# A helical minibinder for a BclA C-terminal domain

The target, a BclA C-terminal domain-containing protein from Phascolarctobacterium: MACNQKSALTTVATAAQTVAANGFVNFPTNNLLTGVAIGHVAGSTSVNLIRGLYLVTLNADVTPTAAGDIGLQLVRNGVTVPGAEATVTGATGDTYNIGFATLIRVLPSCCVINNNSELQVQATAAGTISNASLSVVRLA

The starting binder, a 79-residue minibinder: SYEFIEEVMRMKFEALIRRARDKGDDELAEDIEDAMRMNLSKFREAVKDRDDPAGRKKIKLTIAEMMDYIRRAEDELDN

Predicted starting complex, target first:
Amino acid sequence: MACNQKSALTTVATAAQTVAANGFVNFPTNNLLTGVAIGHVAGSTSVNLIRGLYLVTLNADVTPTAAGDIGLQLVRNGVTVPGAEATVTGATGDTYNIGFATLIRVLPSCCVINNNSELQVQATAAGTISNASLSVVRLA
Amino acid sequence: SYEFIEEVMRMKFEALIRRARDKGDDELAEDIEDAMRMNLSKFREAVKDRDDPAGRKKIKLTIAEMMDYIRRAEDELDN
């Protein structure tokens, strides 16, 4: 009997994409998608998780369209995840590398009626996102 | 019909759950069951908005995700 494969995702957006303030980053390319606990259709903005404990990491380049703060933040079921964000104060047209990491727990169905969790990466200001890499690993 | 699609997807998930249990892999079976519940719930929610273009796009995305889950569960069980 083979051991079950660890559920893991690395999804990337290497080409530049323009996002509006509060827009979601699209991830068109799955470099790795194993196991059954993590769902992401290439070309969507959403990563769906079943019950478990997950490590989530993001790294990306951001290029603001206006001087001021631009960042990326993790959103779970439409609500920002505290501390899962990175922000830079930047000049128009300059590119900055930012990233964050967090743990996400999705409770078992015995503890909640709806045990799903939808993750998205949201830009906090308008700009261009490039070389974005989102990784999600189920620890347990 | 959307009811037919839902029933077909449920049957596919349930067959995979049964296969996992037959192999004695209760953890995988529970994971597939959770994935089934999540995906069918998202499908039913998306169908409520079937008259809007955005709703129809979400229905297609949810179907694609279910097919991908099923494929990956099949790969897991075949190894």

The site consists mostly of target loops, including Gly35 to Val41 and Asn48 to Arg51, with Asn4 and Gln5 at one edge. The binder meets it mainly through helices 2 and 3. Every structure and outcome here is computed, and no affinity has been measured.

Each design adds mutations to the working design, the best so far, and is compared with it. Residues belong to the binder unless marked as the target's.

## The face of helices 2 and 3

Is predicted binding better after M38I and E65I, or not?

Result: Not. It's far worse. Met38 lies against target Asn48, Leu49, Ile50 and Asn116; the shorter, branched Ile keeps only Ile50 and adds Ser109. Ile65 cannot make glutamate's hydrogen bond to target Asn48, and it leaves target Gly39 and Val41. Either mutation could be responsible.

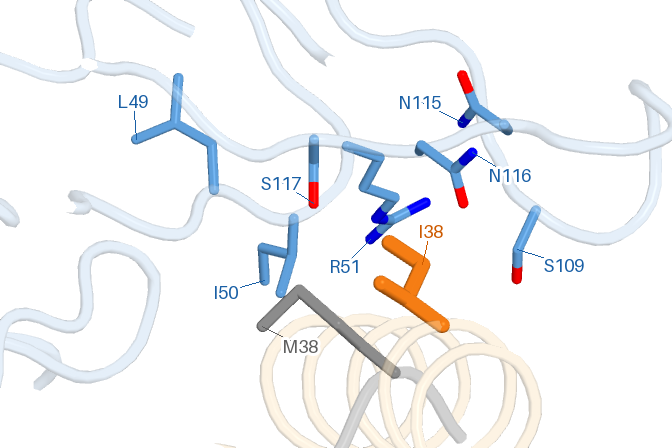
M38I near target Leu49, Ile50 and Asn116, with the old side chain gray, the new one orange and the target's residues blue. Dashes in these pictures mark polar contacts in a single prediction; only those that persist from model to model count as bonds in the text.

Do E65N, D68P and R72F favour predicted binding or disfavour it?

Result: They strongly disfavour it. Arg72, on helix 3, hydrogen-bonds to the backbone of target Gly35 and Ile38, whereas Phe can only rest against target residues 33 to 35. Asn65 retains just target Val41. Pro68 makes no lasting contact and may strain its helix.

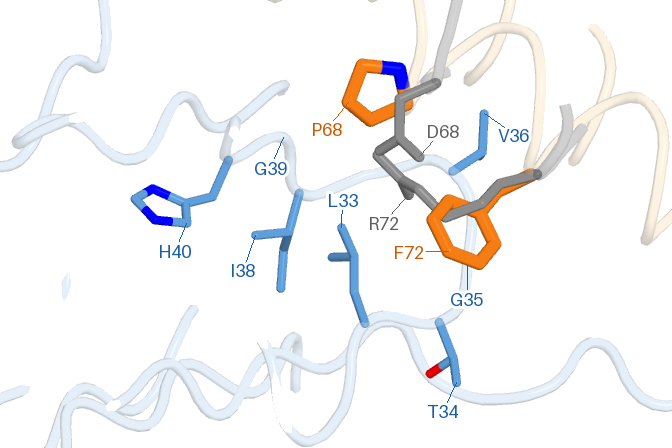
R72F and D68P beside target Leu33, Gly35 and Ile38.

What's the call on L28F, E30K and E65T: keep, cut or indifferent?

Result: Cut; predicted binding worsens. On helix 2, Lys30 replaces a salt bridge to target Arg51 with a like charge, which probably repels it. Thr65 only grazes target Val41. Phe28 stays on target Val36 and also reaches target Asn4, evidently without making up the difference.

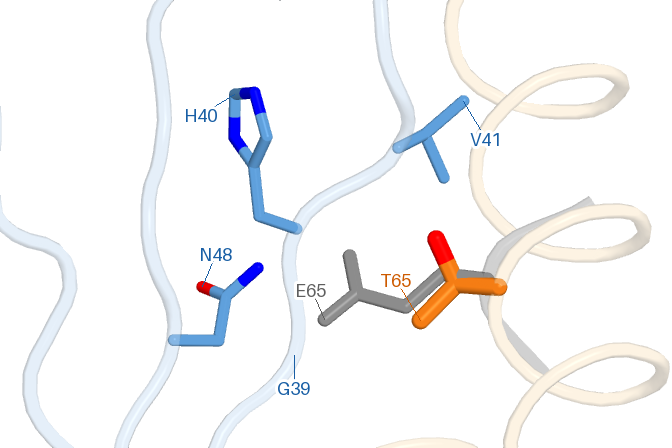
E65T near target Gly39, Val41 and Asn48.

How do D25N, D68S and Y69D affect recognition of the target?

Result: Predicted recognition improves, and this becomes the working design. Asn25 preserves the loop's hydrogen bond to target Asn4, and Ser68, like Asp before it, only brushes target Leu33. Asp69 gives up tyrosine's packing and its hydrogen bonds to the backbone of target Gly39 and Asn48. The contacts don't explain the gain.

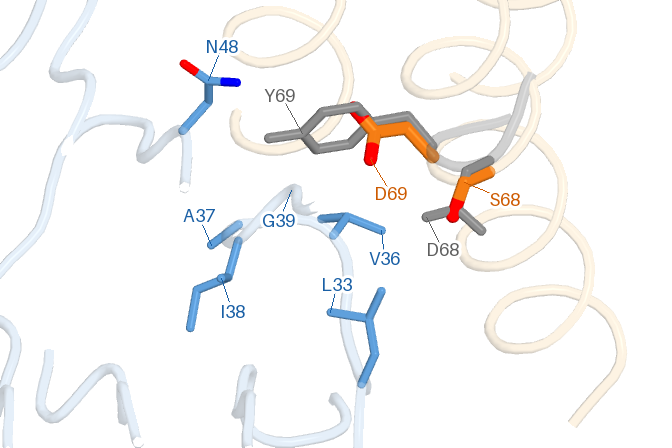
Y69D and D68S near target Leu33, Val36, Gly39 and Asn48.

## Around target Val36, Val41 and Asn48

Is binding expected to be better after E30Q, A35W and E65H?

Result: Not better; about the same, so the working design stands. Where Ala35 hardly reaches the target, Trp spreads across target residues 36 to 39 and 48 to 50, hydrogen-bonding to the Val36 backbone. Gln30 loses the salt bridge to target Arg51, and His65 loses the bond to target Asn48. Gains and losses may cancel.

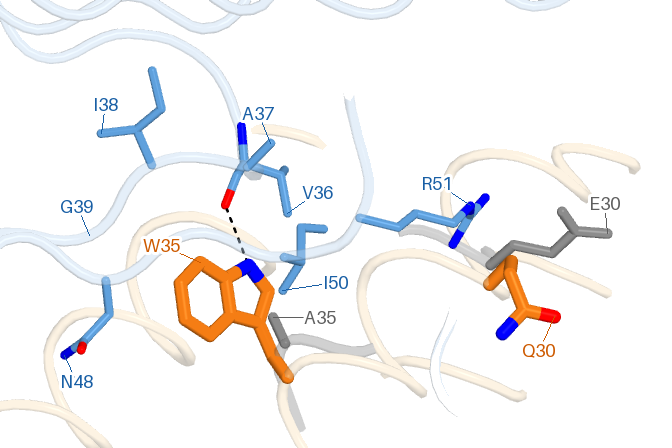
A35W and E30Q with target Val36, Ile38, Ile50 and Arg51.

Do N25Q, I32Y and E65L favour binding in the model, or disfavour it?

Result: They disfavour it. Gln25 bonds to the backbone of target Ala2 instead of to Asn4. Tyr32 settles on target Val36 while Leu28 loses it, and Leu65 trades target Asn48 for nonpolar packing along target residues 39 to 41. Arg72 and Glu76 each lose a bond to the target backbone as well.

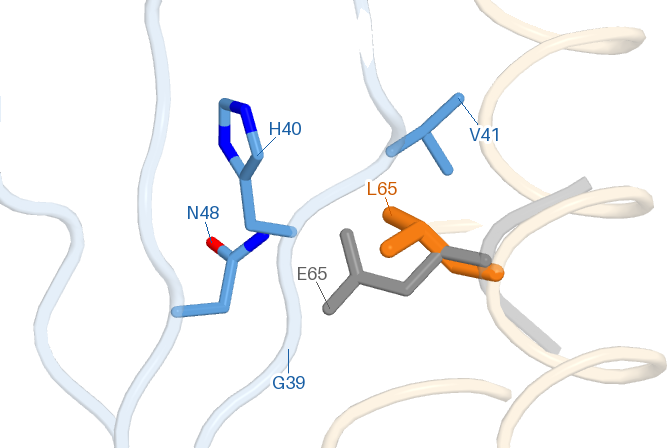
E65L beside target Gly39, His40, Val41 and Asn48.

Keep, cut or indifferent on L28K, S68P and R72M?

Result: Cut; predicted binding worsens sharply. Charged Lys28 abandons the hydrophobic target Val36, and Pro68 again has no stable contact. Met72 lies on target Leu33 and Thr34 but cannot replace arginine's hydrogen bonds. The whole binder shifts on the target, so blame is hard to assign.

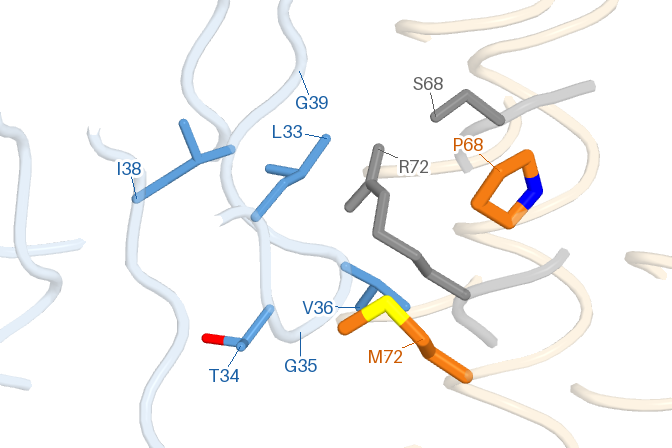
R72M and S68P near target Leu33, Thr34, Gly35 and Ile38.

What do L61Y and E65R do to recognition?

Result: Modelled recognition suffers. On helix 3, Tyr61 loses leucine's contact with target Ser44 and only skims target Val41. Arg65 still hydrogen-bonds to target Asn48, but Lys42 lets go of that residue, perhaps because two positive side chains compete for the space.

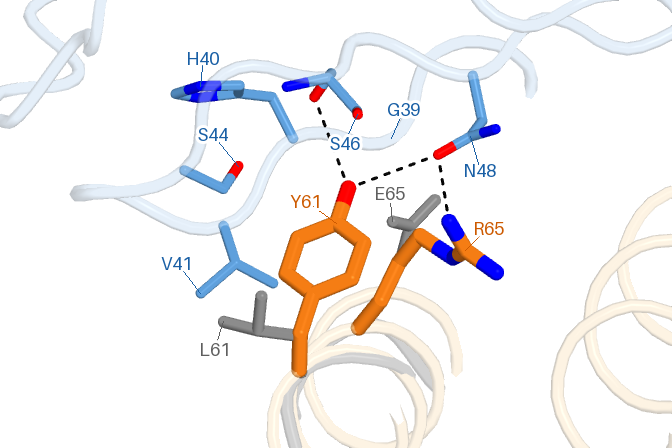
E65R and L61Y near target Val41, Ser44 and Asn48.

Is predicted binding better with E30Q, S41R and E65Q, or not?

Result: Not better; essentially unchanged, and the mutations are set aside. Arg41 reaches beyond serine to hydrogen-bond with target Asn114 and Asn116. Gln30 touches target Arg51 without a salt bridge, and Gln65 keeps target Gly39 and Val41 but not Asn48. Glutamate's bond to that asparagine seems dispensable, at least in this combination.

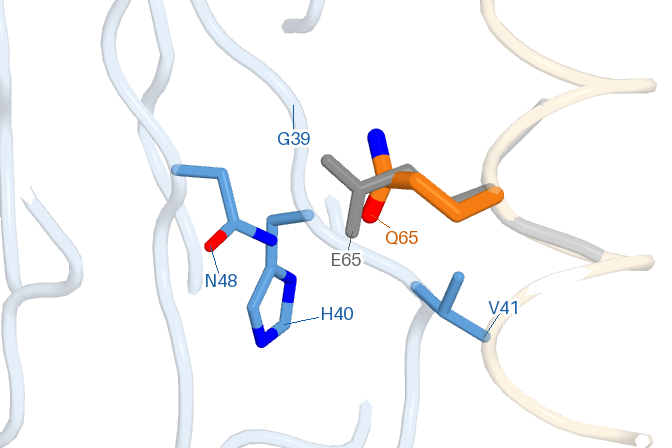
E65Q with target Gly39, Val41 and Asn48.

Do E30Q and D69I favour binding or disfavour it?

Result: They are predicted to favour it, and both join the working design. Asp69 is barely in contact, whereas Ile69 packs against target Val36, a good match of two hydrophobic side chains. Gln30 gives up the salt bridge to target Arg51. Since E30Q also appears in two neutral designs, Ile69 is the likelier contributor, though it is not tested alone.

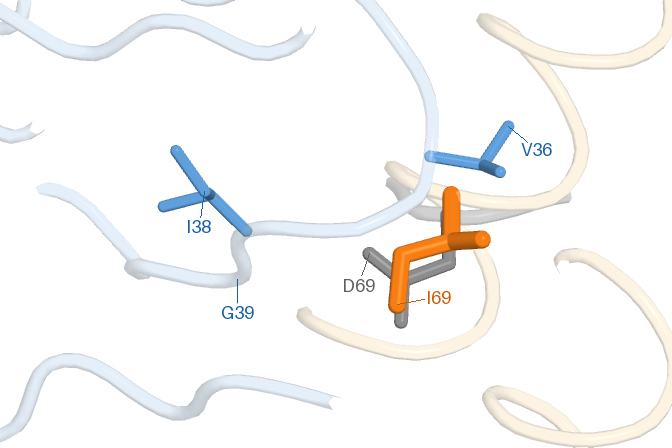
D69I beside target Val36, Ile38 and Gly39.

## Along target Asn48 to Arg51

What's the call on D34H and E65F?

Result: Cut; computed binding worsens. His34, on helix 2, still touches target Ile50 and Arg51 but lacks aspartate's salt bridge. Phe65 covers more of the target than glutamate does, yet neither it nor Lys42 hydrogen-bonds to target Asn48. Broader packing apparently does not repay these polar losses.

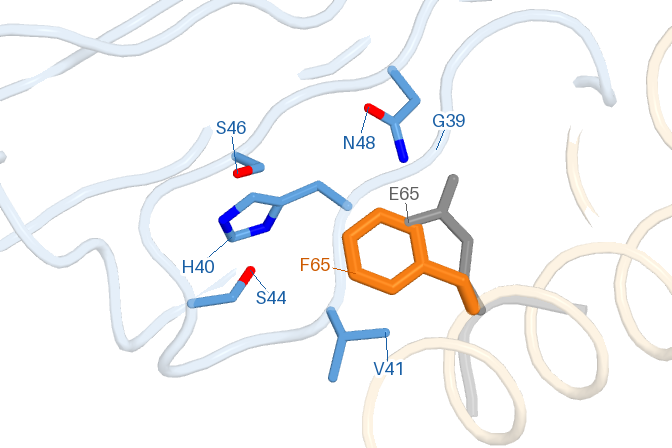
E65F near target His40, Val41, Ser46 and Asn48.

How well does the binder recognise the target after M38I, K42N and A73L?

Result: Predicted recognition suffers badly. Ile38 again loses target Asn48 and Leu49, and the shorter Asn42 drops lysine's bond to target Asn48. Leu73 presses on target Val36, which Ala73 only grazes, while Leu28, Ile32 and Ile69 all lose hold of it. The larger residue may push them away.

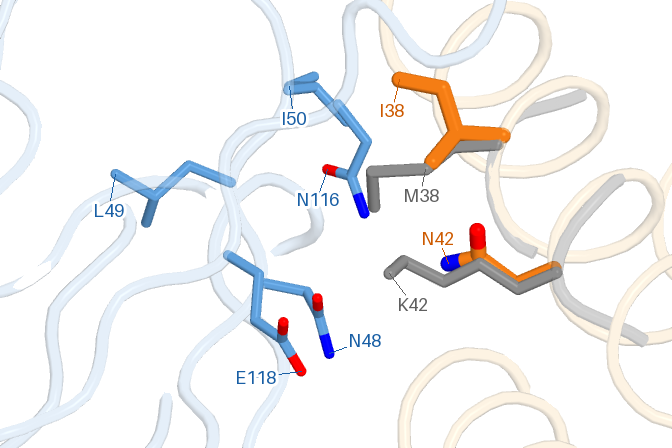
M38I and K42N near target Asn48, Leu49, Ile50 and Asn116.

Is modelled binding better after E27F, M38F and A73L?

Result: No, it's far worse. Phe27 finds no steady partner, losing glutamate's faint touch on the target's N-terminus. Phe38 reaches target Asn48 and Asn116 but misses Leu49 and Ile50, suggesting that flexible methionine follows this surface better. With Leu73 present, the same hydrophobic neighbours again leave target Val36.

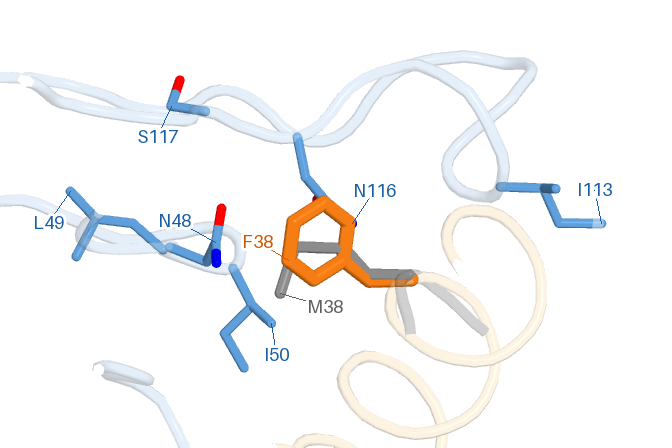
M38F with target Asn48, Leu49, Ile50 and Asn116.

## The end of helix 3 and the rim of the site

Do N25Y and R72V favour predicted binding or disfavour it?

Result: They disfavour it. Tyr25 loses the hydrogen bond to target Asn4. Val72 touches only target Gly35 and has no polar group to bond with the backbone there. This design has no Pro68, so proline cannot be the whole story whenever replacing Arg72 goes badly.

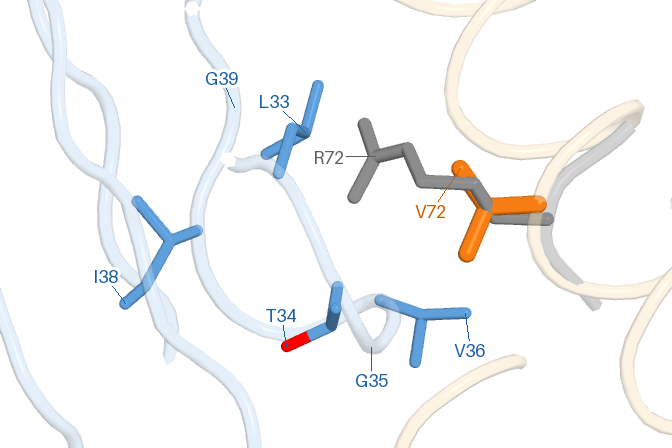
R72V beside target Thr34, Gly35 and Ile38.

Keep, cut or indifferent on R72Q and A73P?

Result: Cut; expected binding worsens. Gln72 is polar but shorter than arginine, and it rests on target Thr34 and Gly35 without the backbone hydrogen bonds. Pro73 contacts target Val36 as Leu28 loses it, and may also distort helix 3.

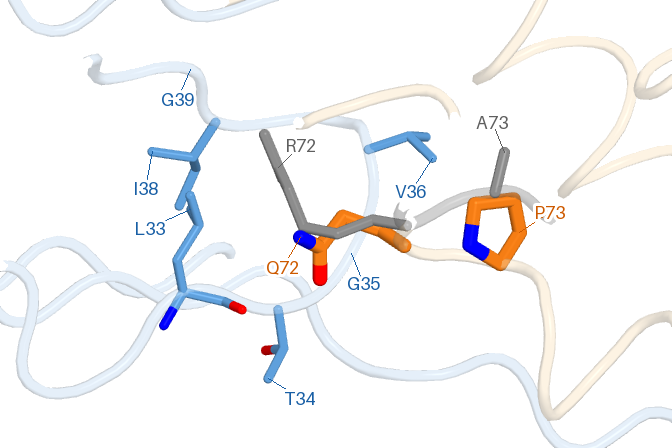
R72Q and A73P near target Thr34, Gly35, Val36 and Ile38.

What effect do D52E, E65D and E76Q have on recognition?

Result: Predicted recognition looks essentially the same, so none is carried forward. Loop position 52 stays clear of the target. Asp65 keeps the bond to target Asn48 and the packing on target Gly39 and Val41. Gln76 moves its hydrogen bond from the target's Gln5 backbone to Asn4. These conservative swaps largely preserve the chemistry.

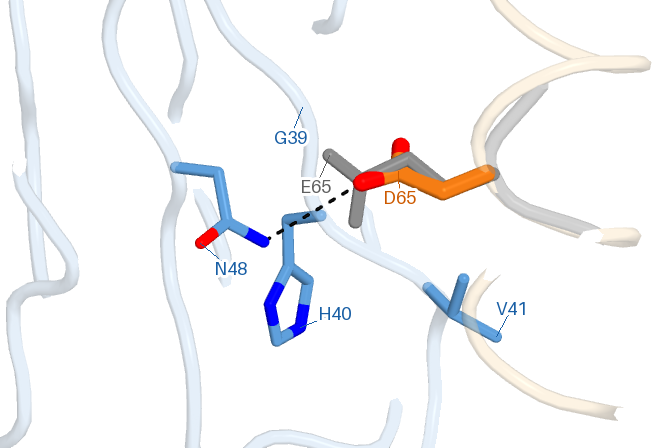
E65D with target Gly39, Val41 and Asn48.

Is predicted binding better after N25T, E27Y and A73M, or not?

Result: Not. It's worse. Thr25 loses the bond to target Asn4, while Tyr27 gains contact with target Ala2. Met73 lies on target Gly35 and Val36, and Leu28 once more loses that valine, as it does in every design that enlarges Ala73.

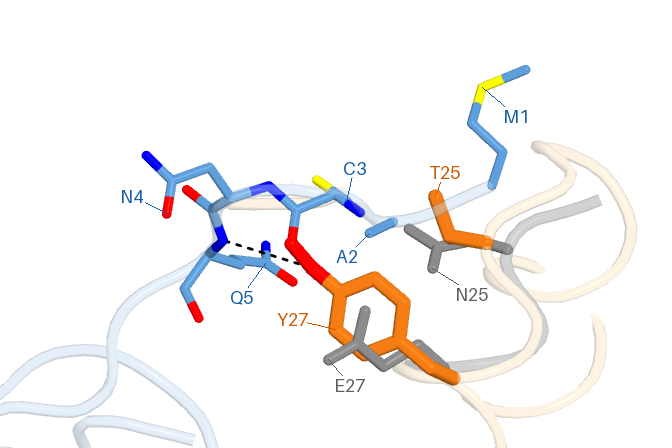
E27Y and N25T near target Ala2, Cys3 and Asn4.

Do L16A and K42M favour binding or disfavour it?

Result: Neither, the prediction suggests, and the working design stays. Position 16, on helix 1, has no steady target contact with either residue. Met42 still lies against target Asn48 without lysine's hydrogen bond, so reach may matter more here than charge.

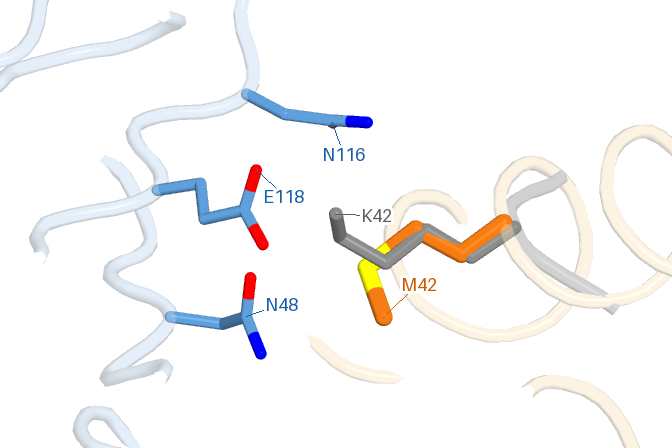
K42M near target Asn48, Asn116 and Glu118.

## What this target wants from a binder

The best design carries D25N, E30Q, D68S and Y69I. It is predicted to bind far better than the start, with a confidently modelled interface.

Its sequence: SYEFIEEVMRMKFEALIRRARDKGNDELAQDIEDAMRMNLSKFREAVKDRDDPAGRKKIKLTIAEMMSIIRRAEDELDN

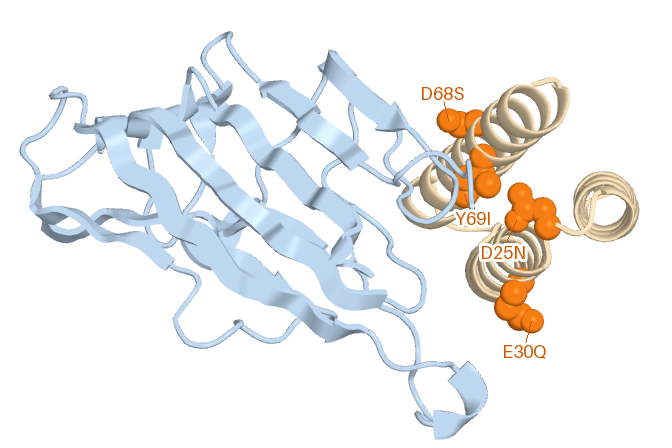
The whole final complex, with the target pale blue, the binder pale orange and the side chains that differ from the start as orange spheres.

Because the mutations come in groups, lessons about single positions are inferences. The predictions favour a hydrophobic cluster of Leu28, Ile32 and Ile69 around target Val36, with a small Ala73 beside it. They favour Arg72 for hydrogen bonds to the backbone of target Gly35 and Ile38, and flexible Met38 along target Asn48 to Ile50. Acidic Asp31 and Asp34 pair with target Arg51, and Asp31 also with target Arg138, while position 30 can be neutral.

Near target Val41 and Asn48, the predictions favour Leu61 and a polar residue at 65: Glu serves, and designs with Asp, Gln or His hold level, though those with Asn, Thr or Arg do not. Position 42 accepts a long Lys or Met. At the rim, Asn25 bonds to target Asn4, and Glu or Gln at 76 bonds to the target's N-terminal loop.

The predictions argue against replacing Met38 or Arg72, enlarging Ala73, putting proline in helix 3, placing a hydrophobic residue at 65, or facing target Arg51 with a positive charge.